Antibody Fv design against a cyanobacterial DUF1818 protein

The target was a DUF1818 domain-containing protein from Cyanobacteriota: MTYFASGDRWRLGYNPSAQVFCGLVGGDGWAIELTRAEIADFLRLSLQLAATMIDMAAELADQEKITCTLESELILVETSGYADRYGLYFQLQTGRKAEGSWSAVDVPELLGAIADLNQAMQSPQEKA

The starting Fv, numbered sequentially along each chain, was: VH: EVQLQQSGAELVKPGASVKLSCTASGFSIFWFDIHWVKQRPEQGLEWIGRIDPRNGDTKYDPKFQGKATITADTSSNSAYLQLSSLTSEDTAVYYCSRSLHPSYFDYWGQGTLVTVSA VL: DIQMTQSPSSLSASLGGKVTITCKASQDIDDRLAWYQHKPGKGPRLLIHYADELRPGIPSRFSGSGSGRDYSFSISNLEPEDIATYYCLQIYSLPTFGGGTKLEIK

Predicted starting complex, target first:
């Protein structure tokens, strides 16, 4: 299954035919290729943070900003801003040491694509 | 390390065709638009066109319609520029570059000199 | 079809000085503008994208500004390595380059 979605300042891709770097994340003027394990972690952690931001909305004042961080051995992700309007940041924790971020304007569409791709990658059956 | 490696210089006769190559290393062209840019001696840069290697979609500056043909081969991680019906006006350095759609050209090849001489 | 008018076509300046190059688009391009440095024998190098955003690894003495149709690019504290031709590029529609500015340092 091959996936590619984009907006003005974000890209998300998955090409299972690639030998090493089957994932892609990117923004305006930048792109980072990811291994299968790296993109899998990126998708999972980003969705966990999105869920955390929803949970925190019930506890925050209207003008209160927060920063939430999750990490694996491969990927660190961070949300920052208001619970309903926040940016997303990620960093590779491997020797390649790459990072990227998206502003709050782009995050809702990007998270939708992240959810779509994450769900597709968790399918128990391979498509022939 | 992201690199675009272009084929060597060409000396060709008027009326012939030539095909230039651009091979990527350090990234897959699958994800990127590949652009071609012309620079005549002592002149500025001219955008020729681009290709989306995923589906083969191309777009050209109208000045190069019928002159230039851009193709790509994701299995060899390469893009190509074919120039037809060569004239002295085609003598130039030709660059390939990549972009994320829609974005700026962030990496460029070293250029290929084409000389059209009788 | 968007025309980019770049000025000046050439200029000469002293080491440590400051220069400014302008590009004017034939229509509003919504900051979809980049600045490139081009030296003989090499491919162009992206310095600034989205009108004013400096690329990682590019010295802060390079800067860009502007909006709408009118854009500027400046180099402060000129160094010998800055001898090059500089181009603007718009990507609002079919990409078009400015005519270029050849910089010499005396």
């Amino acid at each position: 299954m091959t996936y590619f979605a984009s907006g003005d300042r974000w890209r998300l891709g998955y090409n299972p035919s690639a030998q090493v770097f089957c994932g892609l994340v990117g923004g305006d003027g930048w792109a980072i290729e990811l291994t299968r394990a790296e993109i899998a972690d990126f998708l999972r952690l980003s969705l966990q943070l999105a869920a955390t931001m929803i949970d925190m909305a019930a506890e925050l004042a209207d003008q209160e900003k927060i920063t939430c961080t999750l990490e694996s051995e491969l990927i660190l992700v961070e949300t920052s801003g208001y619970a309903d309007r926040y940016g997303l940041y990620f960093q590779l924790q491997t020797g390649r040491k790459a990072e990227g971020s998206w502003s709050a304007v782009d995050v809702p569409e990007l998270l939708g694509a992240i959810a779509d791709l994450n769900q597709a990658m968790q399918s128990p059956q391979e498509k022939a | 390390e992201v690199q675009l490696q272009q084929s060597g210089a060409e000396l060709v006769k008027p009326g012939a065709s030539v095909k230039l190559s651009c091979t990527a290393s350090g990234f897959s062209i699958f994800w990127f638009d590949i652009h071609w840019v012309k620079q005549r001696p002592e002149q500025g840069l001219e955008w020729i066109g681009r290709i989306d290697p995923r589906n083969g979609d191309t777009k050209y500056d109208p000045k190069f319609q019928g002159k230039a043909t851009i193709t790509a081969d994701t299995s060899s991680n390469s893009a190509y520029l074919q120039l037809s019906s060569l004239t002295s006006e085609d003598t130039a350095v030709y660059y390939c570059s990549r972009s994320l759609h829609p974005s700026y050209f962030d990496y460029w090849g070293q250029g290929t000199l084409v000389t059209v001489s009788a | 079809d968007i025309q980019m008018t770049q000025s000046p076509s050439s200029l000469s300046a002293s080491l440590g000085g400051k220069v400014t190059i302008t590009c004017k688009a034939s229509q509003d391009i919504d900051d979809r503008l980049a600045w490139y440095q081009h030296k003989p024998g090499k491919g162009p190098r992206l310095l600034i994208h989205y009108a004013d955003e400096l690329r990682p690894g590019i010295p802060s003495r390079f800067s860009g500004s502007g909006s709408g149709r009118d854009y500027s690019f400046s180099i402060s504290n000129l160094e010998p390595e800055d001898i090059a031709t500089y181009y603007c590029l718009q990507i609002y529609s079919l990409p078009t380059f400015g005519g270029g500015t050849k910089l010499e340092i005396k």

All structures and binding effects here were inferred by computation, not observed.

Round 1 tested VH F30I + S103A, in CDR-H1 and CDR-H3. Neither original residue had known contacts, since the starting Fv could not be placed reliably on the target. After these substitutions, the binder showed a predicted loss in affinity. Its placement was also uncertain, leaving the loss unexplained.

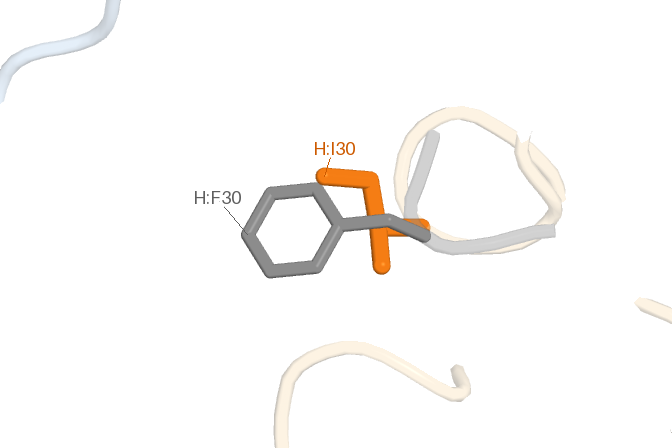
VH F30I, with the old binder overlaid on the new pose and no target residue near enough to draw (in close-ups, old side chains are gray, new ones orange and target residues blue). Dashes in these pictures mark polar contacts in a single prediction; only those that persist from model to model count as bonds in the text.

Round 2 combined VH I29F + R54N + L100F, spanning the VH CDRs, with VL R55Q in CDR-L2, all at positions without assigned partners. The computed verdict was an impaired binder. Adding aromatic bulk and removing positive charge produced no dependable binding mode.

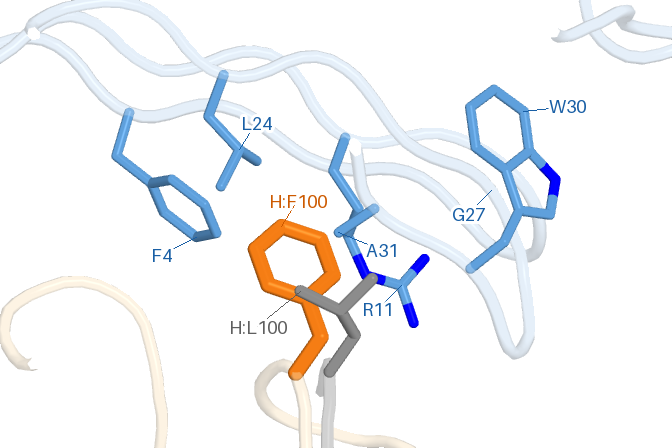
VH L100F beside target F4, R11, L24 and W30.

Round 3 paired VH L100F with the charge-preserving VL R55K, again without known contacts. This variant was expected to fall short of the incumbent and remained unplaced. Sharing L100F with round 2 made that substitution a suspect, though it was never tested alone.

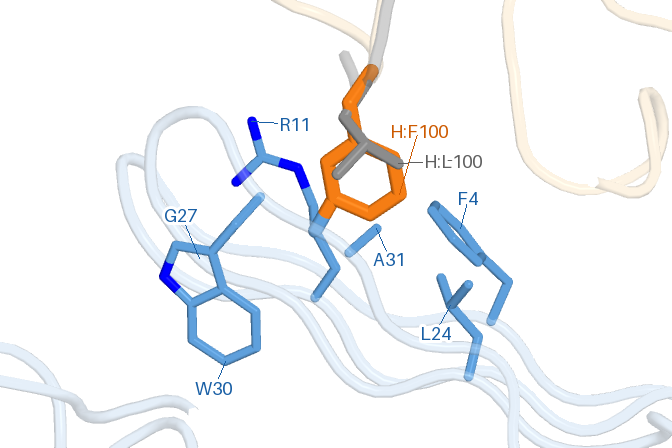
VH L100F among target L24, G27, W30 and A31.

Round 4 tried VH S28D + Y104F, adding an acid to CDR-H1 and removing a hydroxyl from CDR-H3, where partners were likewise unknown. The modelling left this binder less able to bind, with no trustworthy interface to show why.

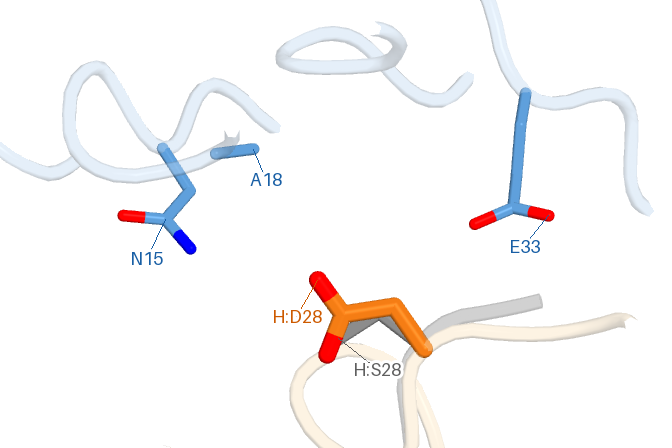
VH S28D near target N15, A18 and E33.

Round 5 introduced VH F27R + S103G, replacing a CDR-H1 aromatic and a CDR-H3 serine, neither with established contacts. The predicted interaction was undermined. Docking stayed ambiguous, so the effects of added charge and flexibility were unclear.

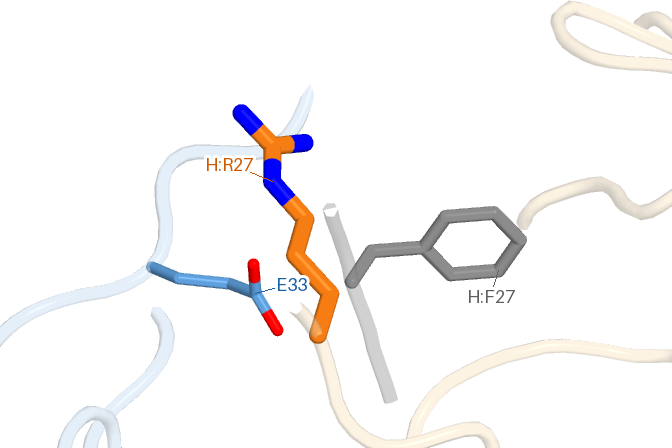
VH F27R near target E33.

Round 6 tested VH F27R + S28A, neighbours still lacking defined partners. The computed takeaway was that binding deteriorated. No clear placement emerged, and VH R27 had now appeared in both this loss and the previous one, though always with another substitution.

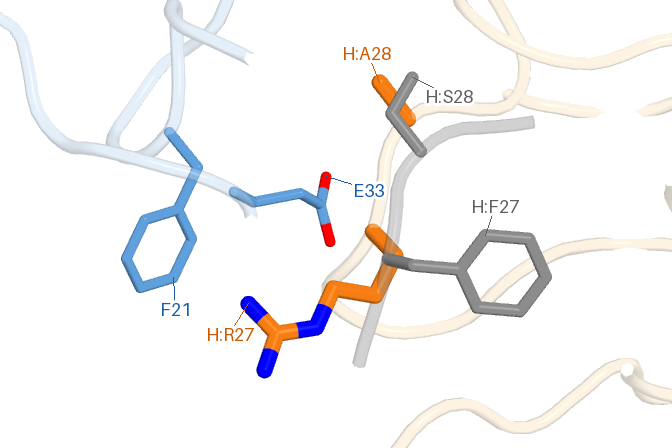
VH F27R + S28A with target F21 and E33.

Round 7 made VH F27W + S103E, at positions whose contacts were still unresolved. The binder showed a predicted gain in affinity and became the incumbent. It now had a credible binding mode, yet VH W27 only grazed target E33 and VH E103 made no persistent contact. Those contacts did not explain the gain, which may have come indirectly through loop shape.

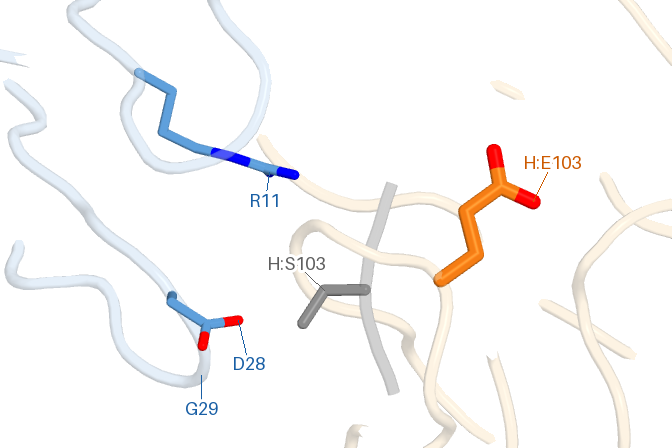
VH S103E near target R11, D28 and G29.

Round 8 combined VH F30M + W31V with VL Y50S + R55D. VH F30 had rested on target T2 and N15, and VH W31 on target F4, G13, Y14, N15, L24 and E33. In CDR-L2, VL Y50 lay against target R9, and VL R55 hydrogen-bonded to the target G29 backbone. The computed verdict was a severely impaired binder, no longer reliably placed. Valine probably could not cover the broad strand surface beneath the tryptophan, although the other substitutions also removed rings or reversed a charge.

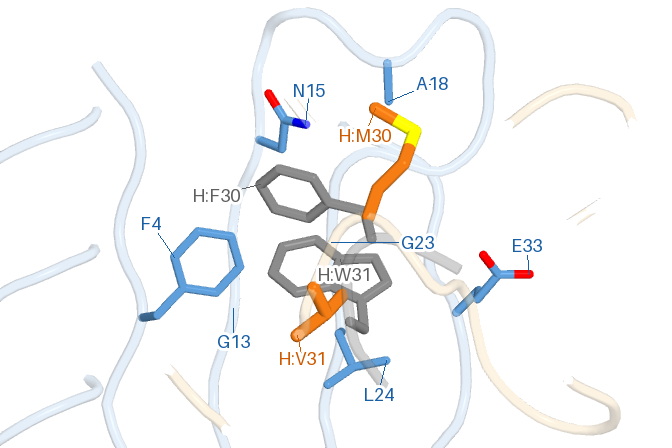
VH W31V + F30M with target F4, G13, N15, L24 and E33.

Round 9 tested VH F32Y + H101Q. VH F32, in CDR-H1, had leaned on target A31, while VH H101, in CDR-H3, brushed target R11. The variant was expected to roughly equal the incumbent, which was retained. VH Y32 only skimmed target A31 and E33, and VH Q101 made a backbone hydrogen bond to target R11. Looser packing may have offset the new bond.

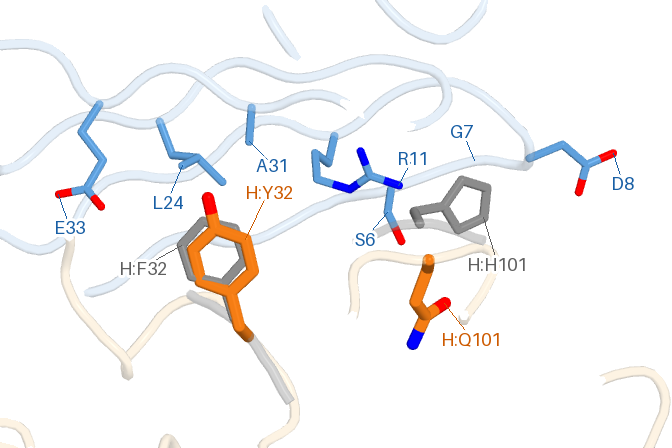
VH H101Q + F32Y near target G7, D8, R11, A31 and E33.

Round 10 paired VH G26A with VL E53D. VH G26, in CDR-H1, had just reached target E33. VL E53, in CDR-L2, formed a salt bridge with target R9 but sat near the like-charged target D28. The modelled binder was about as able to bind as before, and neither substitution was kept. The alanine retained the glancing contact, while the shorter acid lost the bridge and stayed near target D28, suggesting that the bridge contributed little.

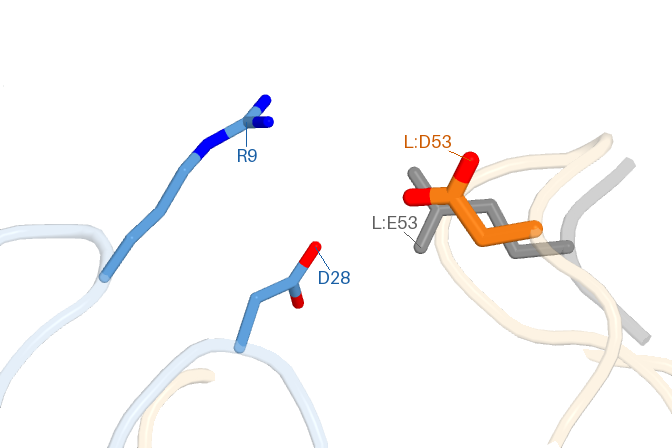
VL E53D with target R9 and D28.

Round 11 made VH F32L + L100I. VH F32 had sat against target A31, and VH L100 against target G29 and W30. The predicted interaction was badly undermined, and the binding mode became uncertain. Both replacements were hydrophobic, so shape probably mattered: leucine lacks the flat ring, and isoleucine branches closer to the backbone.

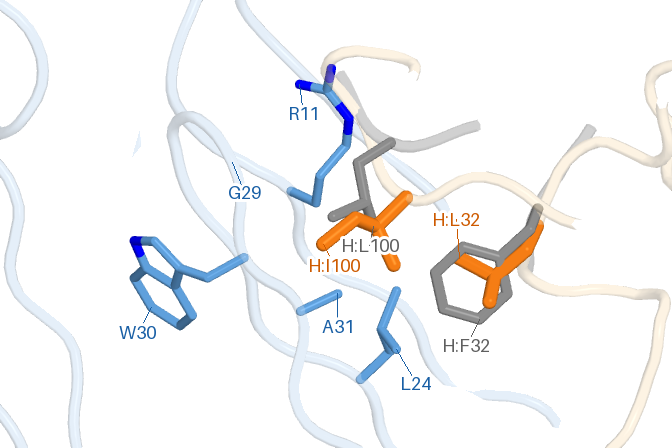
VH L100I + F32L with target L24, G29, W30 and A31.

Round 12 tested VH S28T + VL Y50R. The serine had made a backbone hydrogen bond to target E33, and the tyrosine had lain against target R9. The takeaway was that predicted binding improved, and both substitutions entered the incumbent. VH T28 kept the backbone bond and added another hydrogen bond to target E33. VL R50 formed salt bridges with target D8 and D28 and pressed against target R9 and D28. Pairing with those acidic loop residues plausibly outweighed repulsion from target R9, but the threonine may have shared the credit.

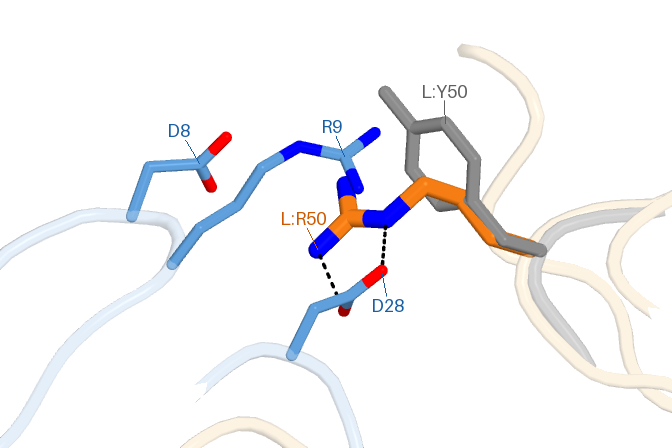
VL Y50R with target D8, R9 and D28.

Round 13 combined VH T28S + F30V with VL R32K + R50F. VH T28 had bonded to target E33, and VH F30 covered target T2 and N15. VL R32, in CDR-L1, had a salt bridge to target D8, and VL R50 to target D8 and D28. The binder showed a large predicted loss in affinity and no settled placement. Phenylalanine could not pair with the acids and valine offered less packing surface, so several losses may have accumulated.

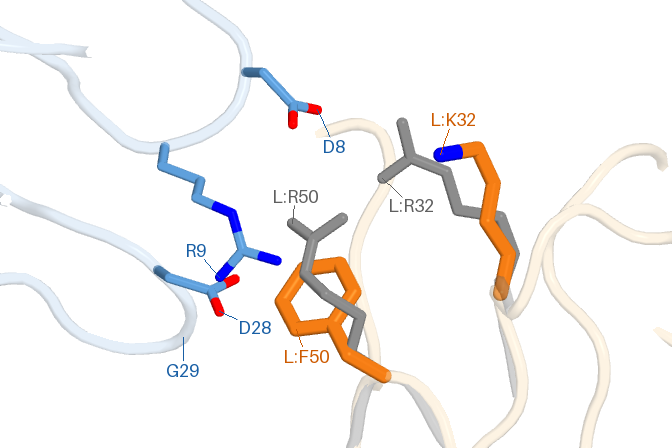
VL R50F + R32K overlaid on the earlier design's pose, with target D8, R9, D28 and G29.

Round 14 made VH W27F + E103L + Y104H with the framework substitution VL H49R. VH W27 had grazed target E33, and VH Y104 had no lasting contact. VH E103 by then formed a salt bridge with target R11 but lay near target D28, to which VL H49 hydrogen-bonded. The computed verdict was an improved binder, and this became the incumbent.

VL R49 engaged target D28 through a salt bridge, packing and a hydrogen bond to its backbone. VH F27 still grazed target E33, while VH L103 and H104 had no stable partners. Elsewhere, VH W31 gained a backbone hydrogen bond to target R11 and packing on target E33, and VH H101 bonded to the target G7 backbone. VH L100 lost its packing on target R11, and VL R32 and R50 their bridges to target D8. Adding a cation and removing an acid near target D28 plausibly helped, though neither change was isolated.

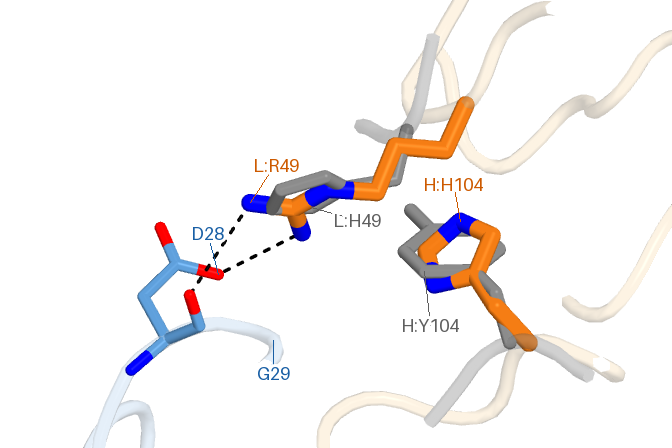
VL H49R + VH Y104H with target D28 and G29.

Round 15 tested VH P102R + VL R50Y. The CDR-H3 proline had nestled against target D28, and the arginine formed a salt bridge with it while lying near target R9. The variant was expected to fall far short of the incumbent and could not be docked with confidence. Tyrosine gave up the bridge but had been compatible with docking earlier, so losing the proline's rigidity may also have mattered.

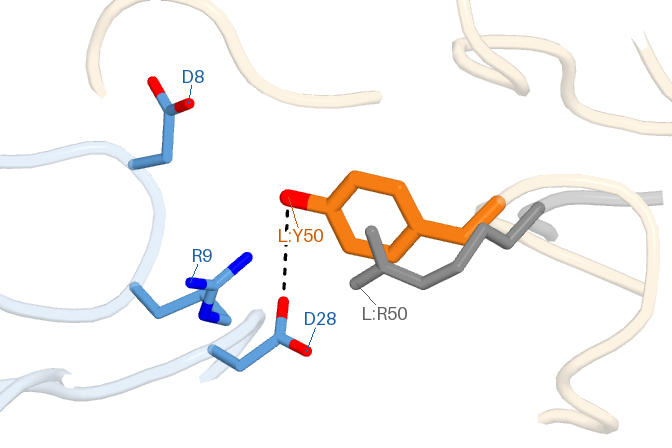
VL R50Y with target D8, R9 and D28.

Round 16 combined VH T28K + F30Y + R54F + P102H. VH T28 had hydrogen-bonded to target E33, VH F30 contacted target T2 and N15, VH R54 lay on target F4, and VH P102 on target D28. The modelling left this binder much less able to bind, with no reliable interface. Larger side chains may have crowded close contacts, but no single cause could be assigned.

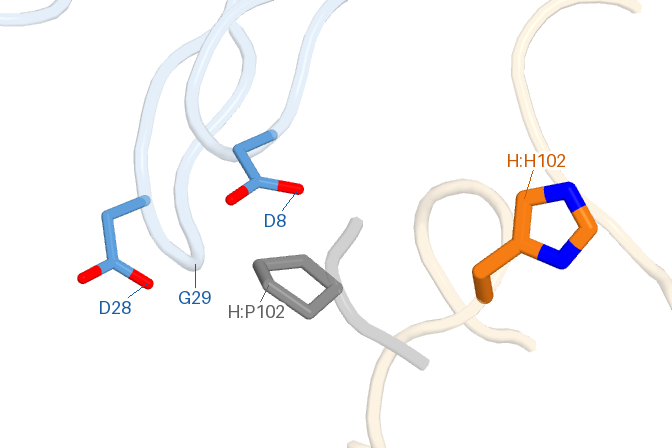
VH P102H overlaid on the earlier design's pose, with target D8, D28 and G29.

The best design came from round 14 and differed from the start by VH S28T + S103L + Y104H and VL H49R + Y50R. Its predicted binding was far better than the start's, with a moderately confident interface: VH: EVQLQQSGAELVKPGASVKLSCTASGFTIFWFDIHWVKQRPEQGLEWIGRIDPRNGDTKYDPKFQGKATITADTSSNSAYLQLSSLTSEDTAVYYCSRSLHPLHFDYWGQGTLVTVSA VL: DIQMTQSPSSLSASLGGKVTITCKASQDIDDRLAWYQHKPGKGPRLLIRRADELRPGIPSRFSGSGSGRDYSFSISNLEPEDIATYYCLQIYSLPTFGGGTKLEIK

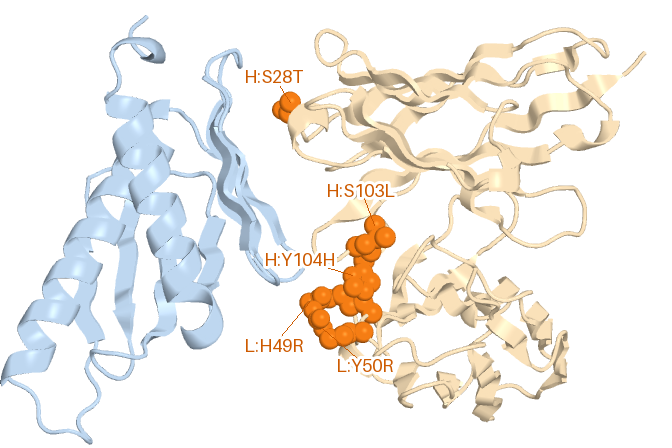
The final complex, with the target pale blue, the binder pale orange and side chains differing from the start as orange spheres.

The predictions favored a large aromatic at VH W31 across the target strands around F4, G13 and L24, flanked by rings at VH F30 and F32. VH T28 supplied a small hydrogen-bonding residue for target E33, and VH R54 a long side chain over target F4. In CDR-H3, VH L100 and P102 fitted against target G29 and D28, while the polar VH H101 bonded to the backbones of target G7, D8 and G29. Arginines at VL 49 and 50 suited the acidic target D28.

The predictions argued against shrinking the CDR-H1 aromatics, reshaping VH L100, replacing VH P102, or removing positive charge near target D28. Because substitutions were always tested in groups, these were preferences inferred from combinations.